The target is Prp, a ribosomal processing cysteine protease from Anaerococcus.

Target sequence: MIDVTLLIKKEKRLGFAIKGHANFDQHGYDIVCAAVSILSYTAVNTLDYYEIDFDFFDDENEMKVSLKNSNEKSEIILNNFEIGIKTLLTNYNEYVNLNYREV

Starting nanobody, numbered sequentially: QVQLQESGGGLVQAGGSLRLSCAASGSTDSIYLVGWYRQAPGKEREQVAGILRFGTTTYADSVKGRFTISRDNDTVYLQMNSLKPEDTAVYYCAAGVPGLSISAFGIAYWGQGTQVTVSS

A model of the two together, with the target as the first chain:
Amino acid sequence: MIDVTLLIKKEKRLGFAIKGHANFDQHGYDIVCAAVSILSYTAVNTLDYYEIDFDFFDDENEMKVSLKNSNEKSEIILNNFEIGIKTLLTNYNEYVNLNYREV
Amino acid sequence: QVQLQESGGGLVQAGGSLRLSCAASGSTDSIYLVGWYRQAPGKEREQVAGILRFGTTTYADSVKGRFTISRDNDTVYLQMNSLKPEDTAVYYCAAGVPGLSISAFGIAYWGQGTQVTVSS
């Protein structure tokens, strides 16, 4: 199970965290891991490209992206990420959770 | 495929400096993140620093102000200044390639590691 958490403050998106284990012998799991990876790194690279100020953490157990402040561009980028995860949940809700956390 | 080769490790006295290099080869155009990780004996591997495709950098709190990550083409460097015995570890270069990892976190390739030993 992959756990995706959106970080929220005063109804603004300030980042996300991803935790969970991939199991190599699960047929649907590899596809879901690839999809989450593409969505998350596209969001990070787009924040990076537009020179948005954020902290990035990625170890073997968790990936986390944190902004101190939101702006119009970061809201669009993080909303797109959220929409992507929700789209994935439509057919893969057994493998992915989406949660929200006030920060 | 991507291959990562670390170099520059060694033995240094506390307060000294080392510069680690990570040379990437193969299909490097797909790399979005290059990071340095370290593992001390009996501890879990931890992120030390990372650099993203368009230049954003990140550092662990324990190394901020002492370590600097930089990139020149396909080689990523970690300049380590004011080294402490607590920095003793095997240092690994790692590359994030979205969609190729079995992990949702995007780390797809690891180097073999280079030993850094800081004597008091």

The structures here are models, so every binding effect is a prediction, not a measurement.

Binder L33 rests on target Y41, F56 and D58, and L52 on target V44, D48, F54 and F56. In CDR3, G99's backbone hydrogen-bonds to target S37, and I102 meets target F24. Do L33M, L52Y, G99V and I102Y make the nanobody stickier? No, far less sticky by prediction, with no reliable pose. Added bulk may crowd the interface, but no single mutation can be blamed.

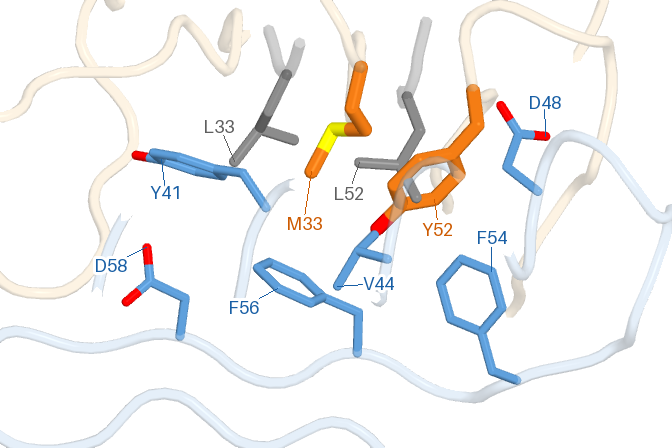
Binder L52Y and L33M beside target Y41, D48 and F56, with old side chains gray, new ones orange and target residues blue. Throughout, dashed lines are the polar contacts of just the one model drawn; some don't hold up in repeat predictions, and the text doesn't count them.

Is L52E alone, replacing that CDR2 leucine against target V44, D48, F54 and F56, worth synthesizing for tighter predicted binding? No, it is expected to bind much worse, and no convincing complex forms. A carboxylate would likely be repelled by target D48 and poorly solvated among hydrophobic neighbors.

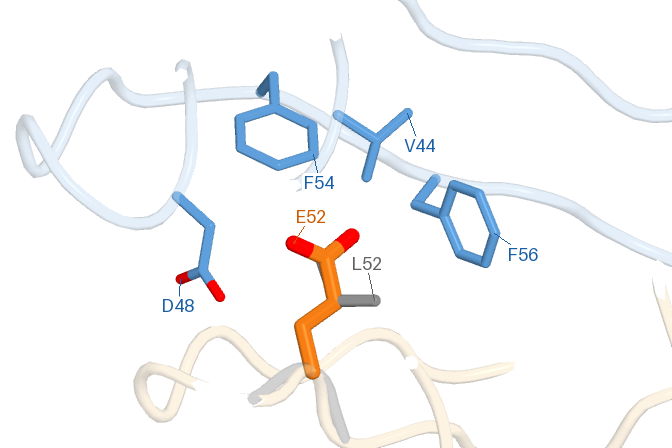
L52E laid onto the earlier pose, near target V44, D48, F54 and F56.

The binder's own F54, in CDR2, lies against target D48 and Y49, its backbone bonded to D48. Is binding lost with F54Y? No, a gain is predicted, and this variant becomes the baseline. The contacts are unchanged and do not explain it, though a hydroxyl may suit this partly polar spot.

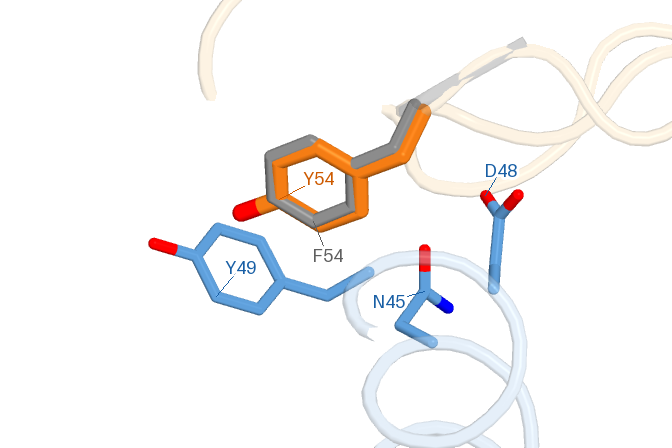
Binder F54Y beside target N45, D48 and Y49.

Binder L52 covers the hydrophobic patch, T58 bonds to target F56's backbone, G99 bonds to target S37, and I102 now only grazes target A22, D30 and C33. Do L52V, T58L, G99A and I102L make it stickier? No, predicted binding falls steeply, without a credible pose. Shortening L52 or removing T58's hydroxyl could each contribute.

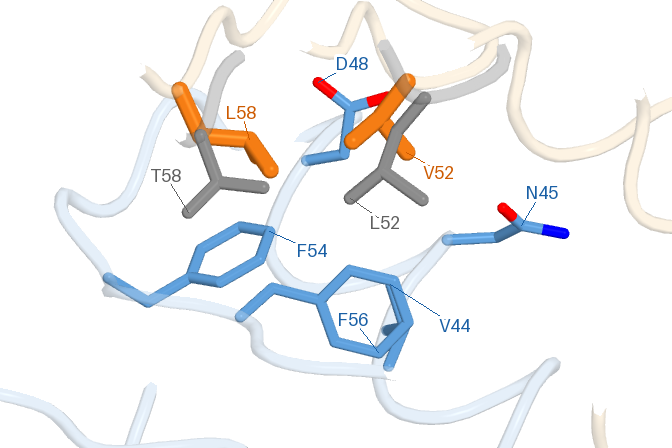
L52V and T58L near target V44, D48, F54 and F56.

In CDR1, Y32 leans on target Y41 and N45. Binder T57 brushes target F56, G99 bonds to target S37, and F105 spreads over target I18–G20 and E60–E62. Is a variant with Y32F, T57V, G99S and F105S worth making? Yes, the predicted gain is large, and all four enter the baseline. The pose shifts: F32 meets target Y41 and F56, S105 hydrogen-bonds to target D58 and touches E60, and V57 and S99 make only glancing contact. Binder T58 adds packing on target D55 and F57. A small polar residue at 105 may let CDR3 settle better, but the credit is shared.

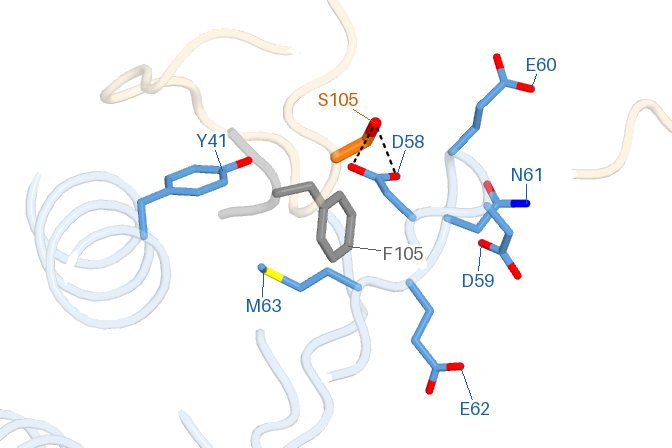
F105S among target Y41, D58, E60 and M63.

Binder L52 now sits on target D48, F54 and F56, Y54 on target D48 and Y49, and L100 on target A34, while G106's backbone bonds to target Y41 and D58. Is binding lost with L52Q, Y54V, L100G and G106N? Yes, the model shows a severe decline and no dependable pose. Stripping several hydrophobic contacts together is a plausible cause.

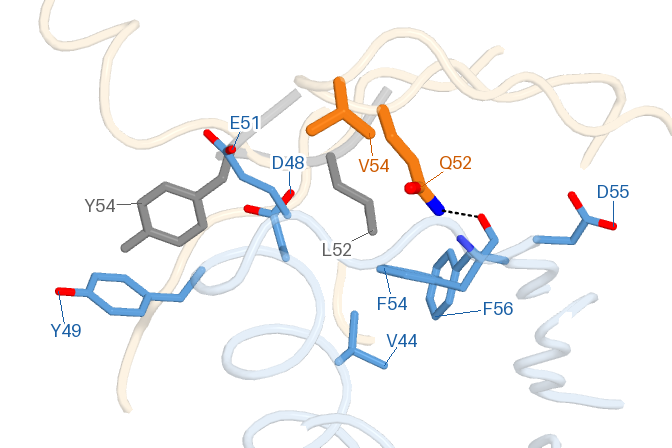
L52Q and Y54V near target D48, Y49, F54 and F56.

Binder L33, in CDR1, presses against target F56. Does L33N make the nanobody stickier? No, it is expected to be much less sticky. N33 still reaches that ring, but an amide probably pays to shed its water there, a cost leucine avoids.

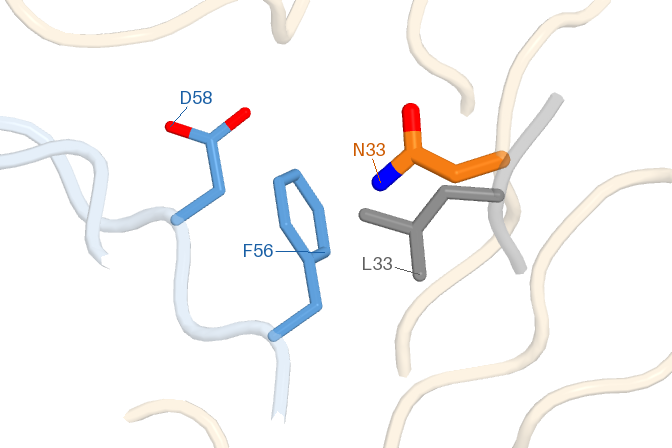
L33N beside target F56 and D58.

Back in CDR2, L52 contacts target D48, F54 and F56, and Y54 contacts target D48 and Y49. Is L52T with Y54N worth synthesizing? No, it is predicted to bind far worse. Both new residues hydrogen-bond to target D48, but their packing on target F56 and Y49 disappears, as does binder T56's backbone bond to D48. The new bonds apparently cannot repay those losses.

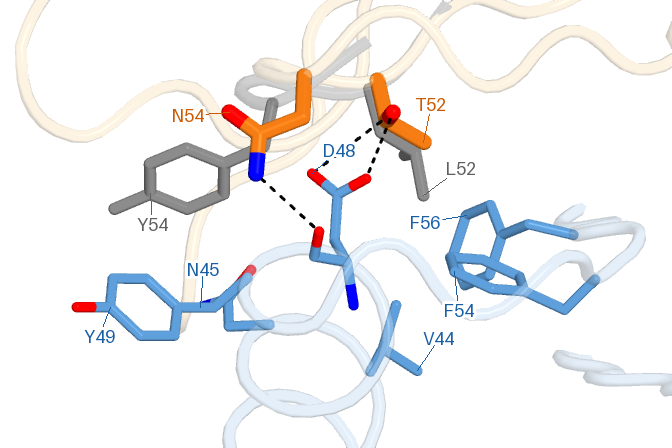
L52T and Y54N around target D48, Y49 and F56.

Binder A104, in CDR3, nestles against target I18 and K19. Is binding lost with A104P? No, it is predicted to be preserved, and the baseline stays. Proline keeps both contacts and adds a backbone bond to target Y41, so the loop seems to tolerate the ring without profiting.

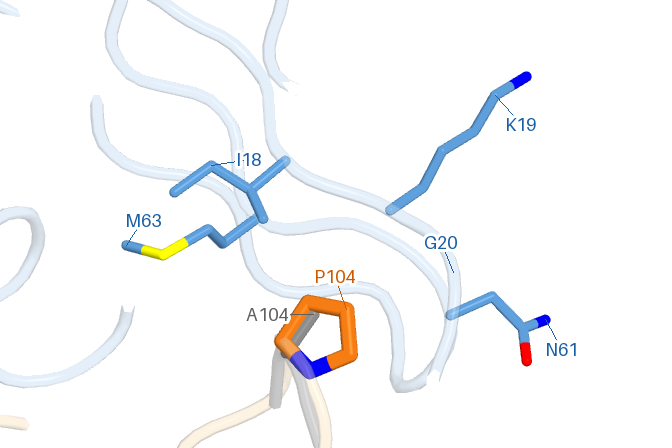
A104P near target I18, K19 and M63.

Nearby, binder L100 rests on A34 in a target helix. Does L100K make it stickier? No, computed binding drops sharply. Lysine finds no stable partner, and binder Q47 and T58 lose their packing on target F57. The charged side chain probably prefers water, giving up a hydrophobic anchor.

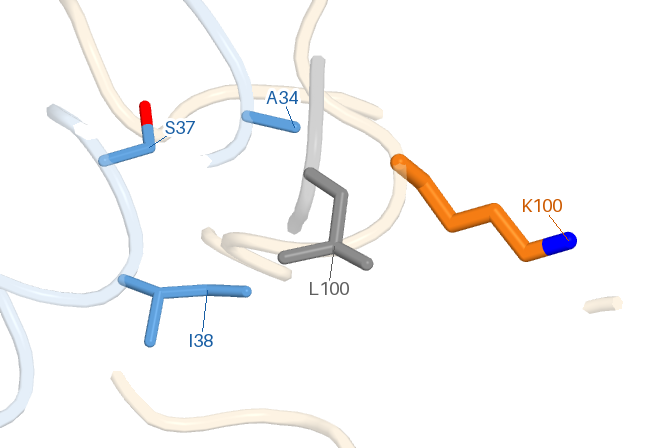
L100K near target A34, S37 and I38.

Binder Y54 lays its ring against target D48 and Y49. Is Y54S worth making if the goal is tighter predicted binding? No, it binds much worse in the model. Serine hydrogen-bonds to D48, but the Y49 contact goes, the pose moves, and binder R53 and T56 lose their backbone bonds to D48. The ring likely holds CDR2 in place for those bonds.

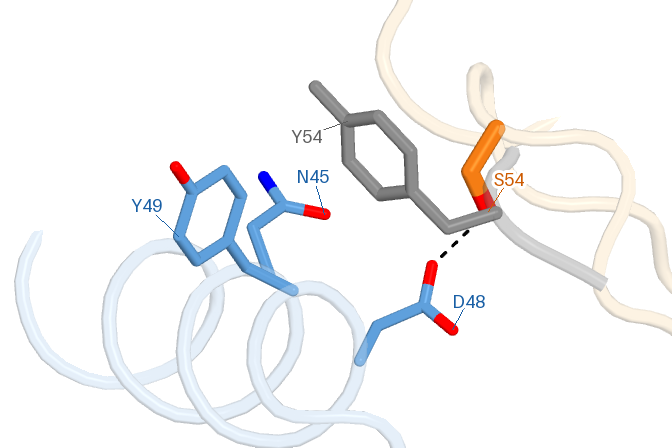
Y54S beside target N45, D48 and Y49.

Binder L52 lies on target D48, F54 and F56, while S105 bonds to target D58 and touches E60. Is binding lost with L52F and S105F? Yes, heavily, in the prediction. F52 adds target V44, and F105 meets target Y41, F56, D58 and M63. Yet the framework loses Y37's bond to target D58 and R45's salt bridge with target E60, suggesting that one or both rings wedge the partners out of position.

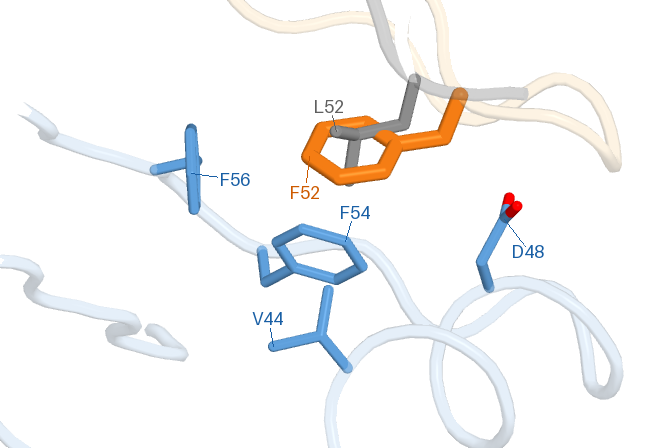
L52F among target V44, D48, F54 and F56.

On either side of S105, binder A104 touches target I18 and K19, and G106's backbone bonds to target Y41 and D58. Do A104S and G106S make the nanobody stickier? Yes, the model finds it stickier, and both join the baseline. S104 pairs backbone to backbone with target E62 and M63, while S106 packs on target Y41 and bonds to D58 through both backbone and side chain. Together the serines probably knit the loop into a richer polar network.

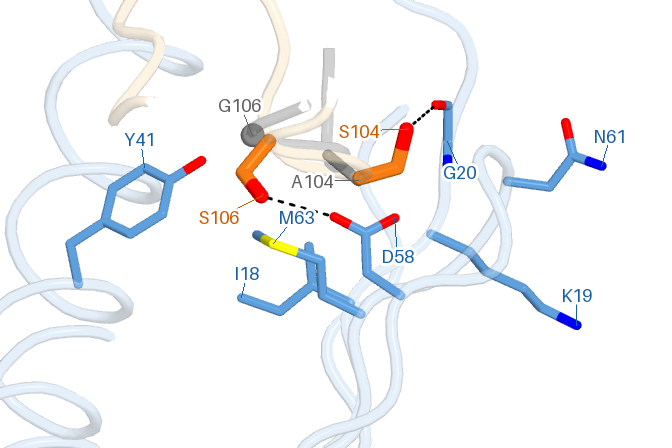
A104S and G106S near target K19, Y41, D58 and M63.

Binder Y54 still contacts target D48 and Y49, and S105 target D58 and E60. Is Y54P with S105I worth synthesizing? No, it is expected to bind far worse, and no trustworthy pose emerges. Proline lacks both the aromatic ring and a backbone NH, and isoleucine cannot replace serine's hydroxyl, so either could be responsible.

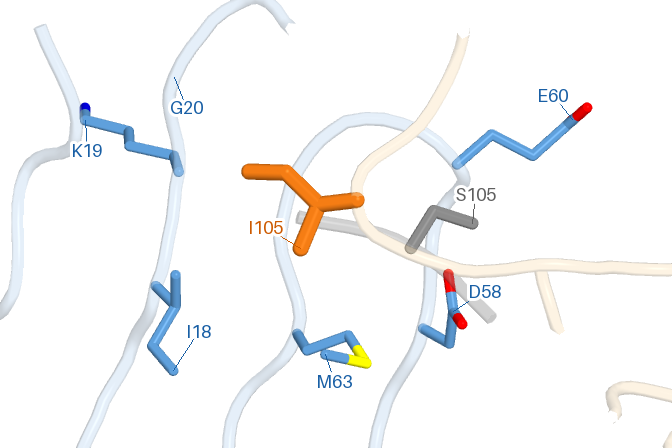
S105I laid onto the earlier pose, near target D58, E60 and M63.

Binder Y54 and G55 bond through their backbones to target D48, S104 pairs with target E62 and M63, and S105 bonds to target D58. Is binding lost with Y54D, G55F, S104K and S105R? Yes, a steep decline is predicted, with no settled pose. Aspartate may repel D48, and the long cations may not fit despite acidic neighbors, but these effects cannot be separated.

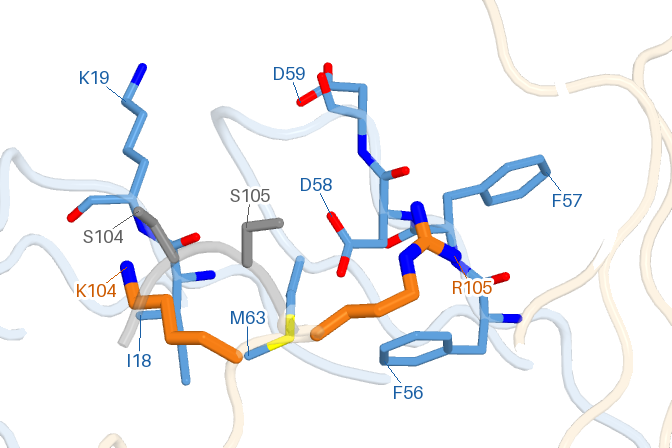
S104K and S105R laid onto the earlier pose, near target K19, D58 and M63.

Binder F32 now spans target Y41, V44, N45 and F56, while Y59 just skims target F57. Do F32L and Y59N make it stickier? No, less sticky in the model, so the baseline stands. N59 still skims F57, but L32 retains only Y41, and binder L100 and S103 lose hydrogen bonds to the target helix. The missing ring is the likelier cause, though it is not tested alone.

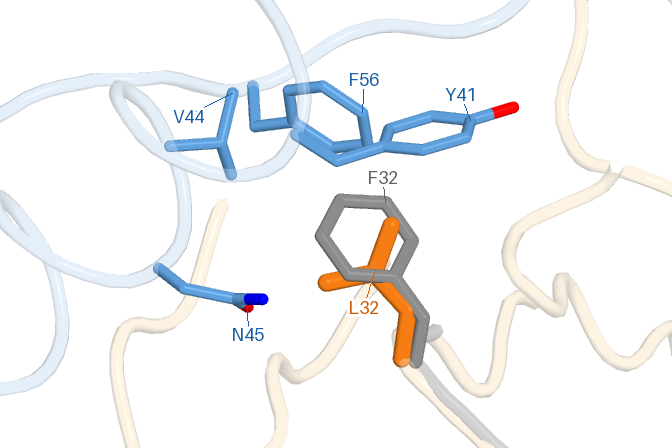
F32L beside target Y41, V44, N45 and F56.

The best design carries Y32F, F54Y, T57V, G99S, A104S, F105S and G106S, and is predicted to bind far better than the start, with a confidently modeled interface.

Its sequence: QVQLQESGGGLVQAGGSLRLSCAASGSTDSIFLVGWYRQAPGKEREQVAGILRYGTVTYADSVKGRFTISRDNDTVYLQMNSLKPEDTAVYYCAAGVPSLSISSSSIAYWGQGTQVTVSS

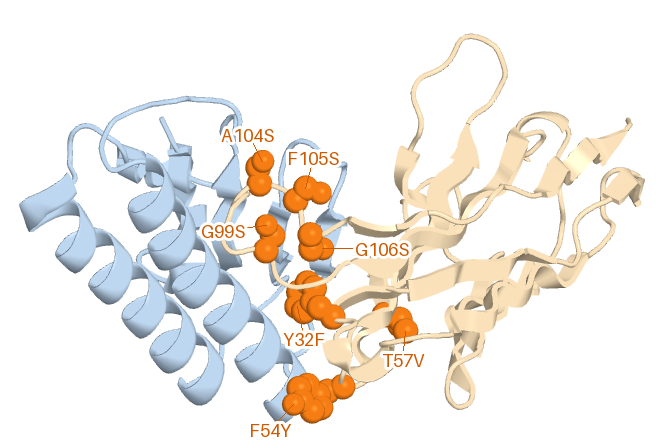
The final complex, target pale blue and binder pale orange, with side chains that differ from the start as orange spheres.

So what does this target want? The predictions favor hydrophobic cover for target Y41, V44, F54 and F56, supplied by binder F32, L33 and L52, plus L100 against target A34. They favor an aromatic at binder position 54, preferably tyrosine, against target Y49, with the CDR2 backbone gathered around target D48. In CDR3 they favor small serines at 104–106, bonding to target D58 and the backbone of E62 and M63, although this evidence comes from combined mutations. Framework Y37, Q47 and R45 complete the hold on target D58 and E60.

The models argue against charge at binder 52 or 100, an amide at 33, and trading the ring at 54 for a small polar group. Every variant that replaces L52 or puts a large side chain back at 105 is predicted to bind worse, though most carry other mutations too. Above all, they favor new contacts that leave the existing ones intact.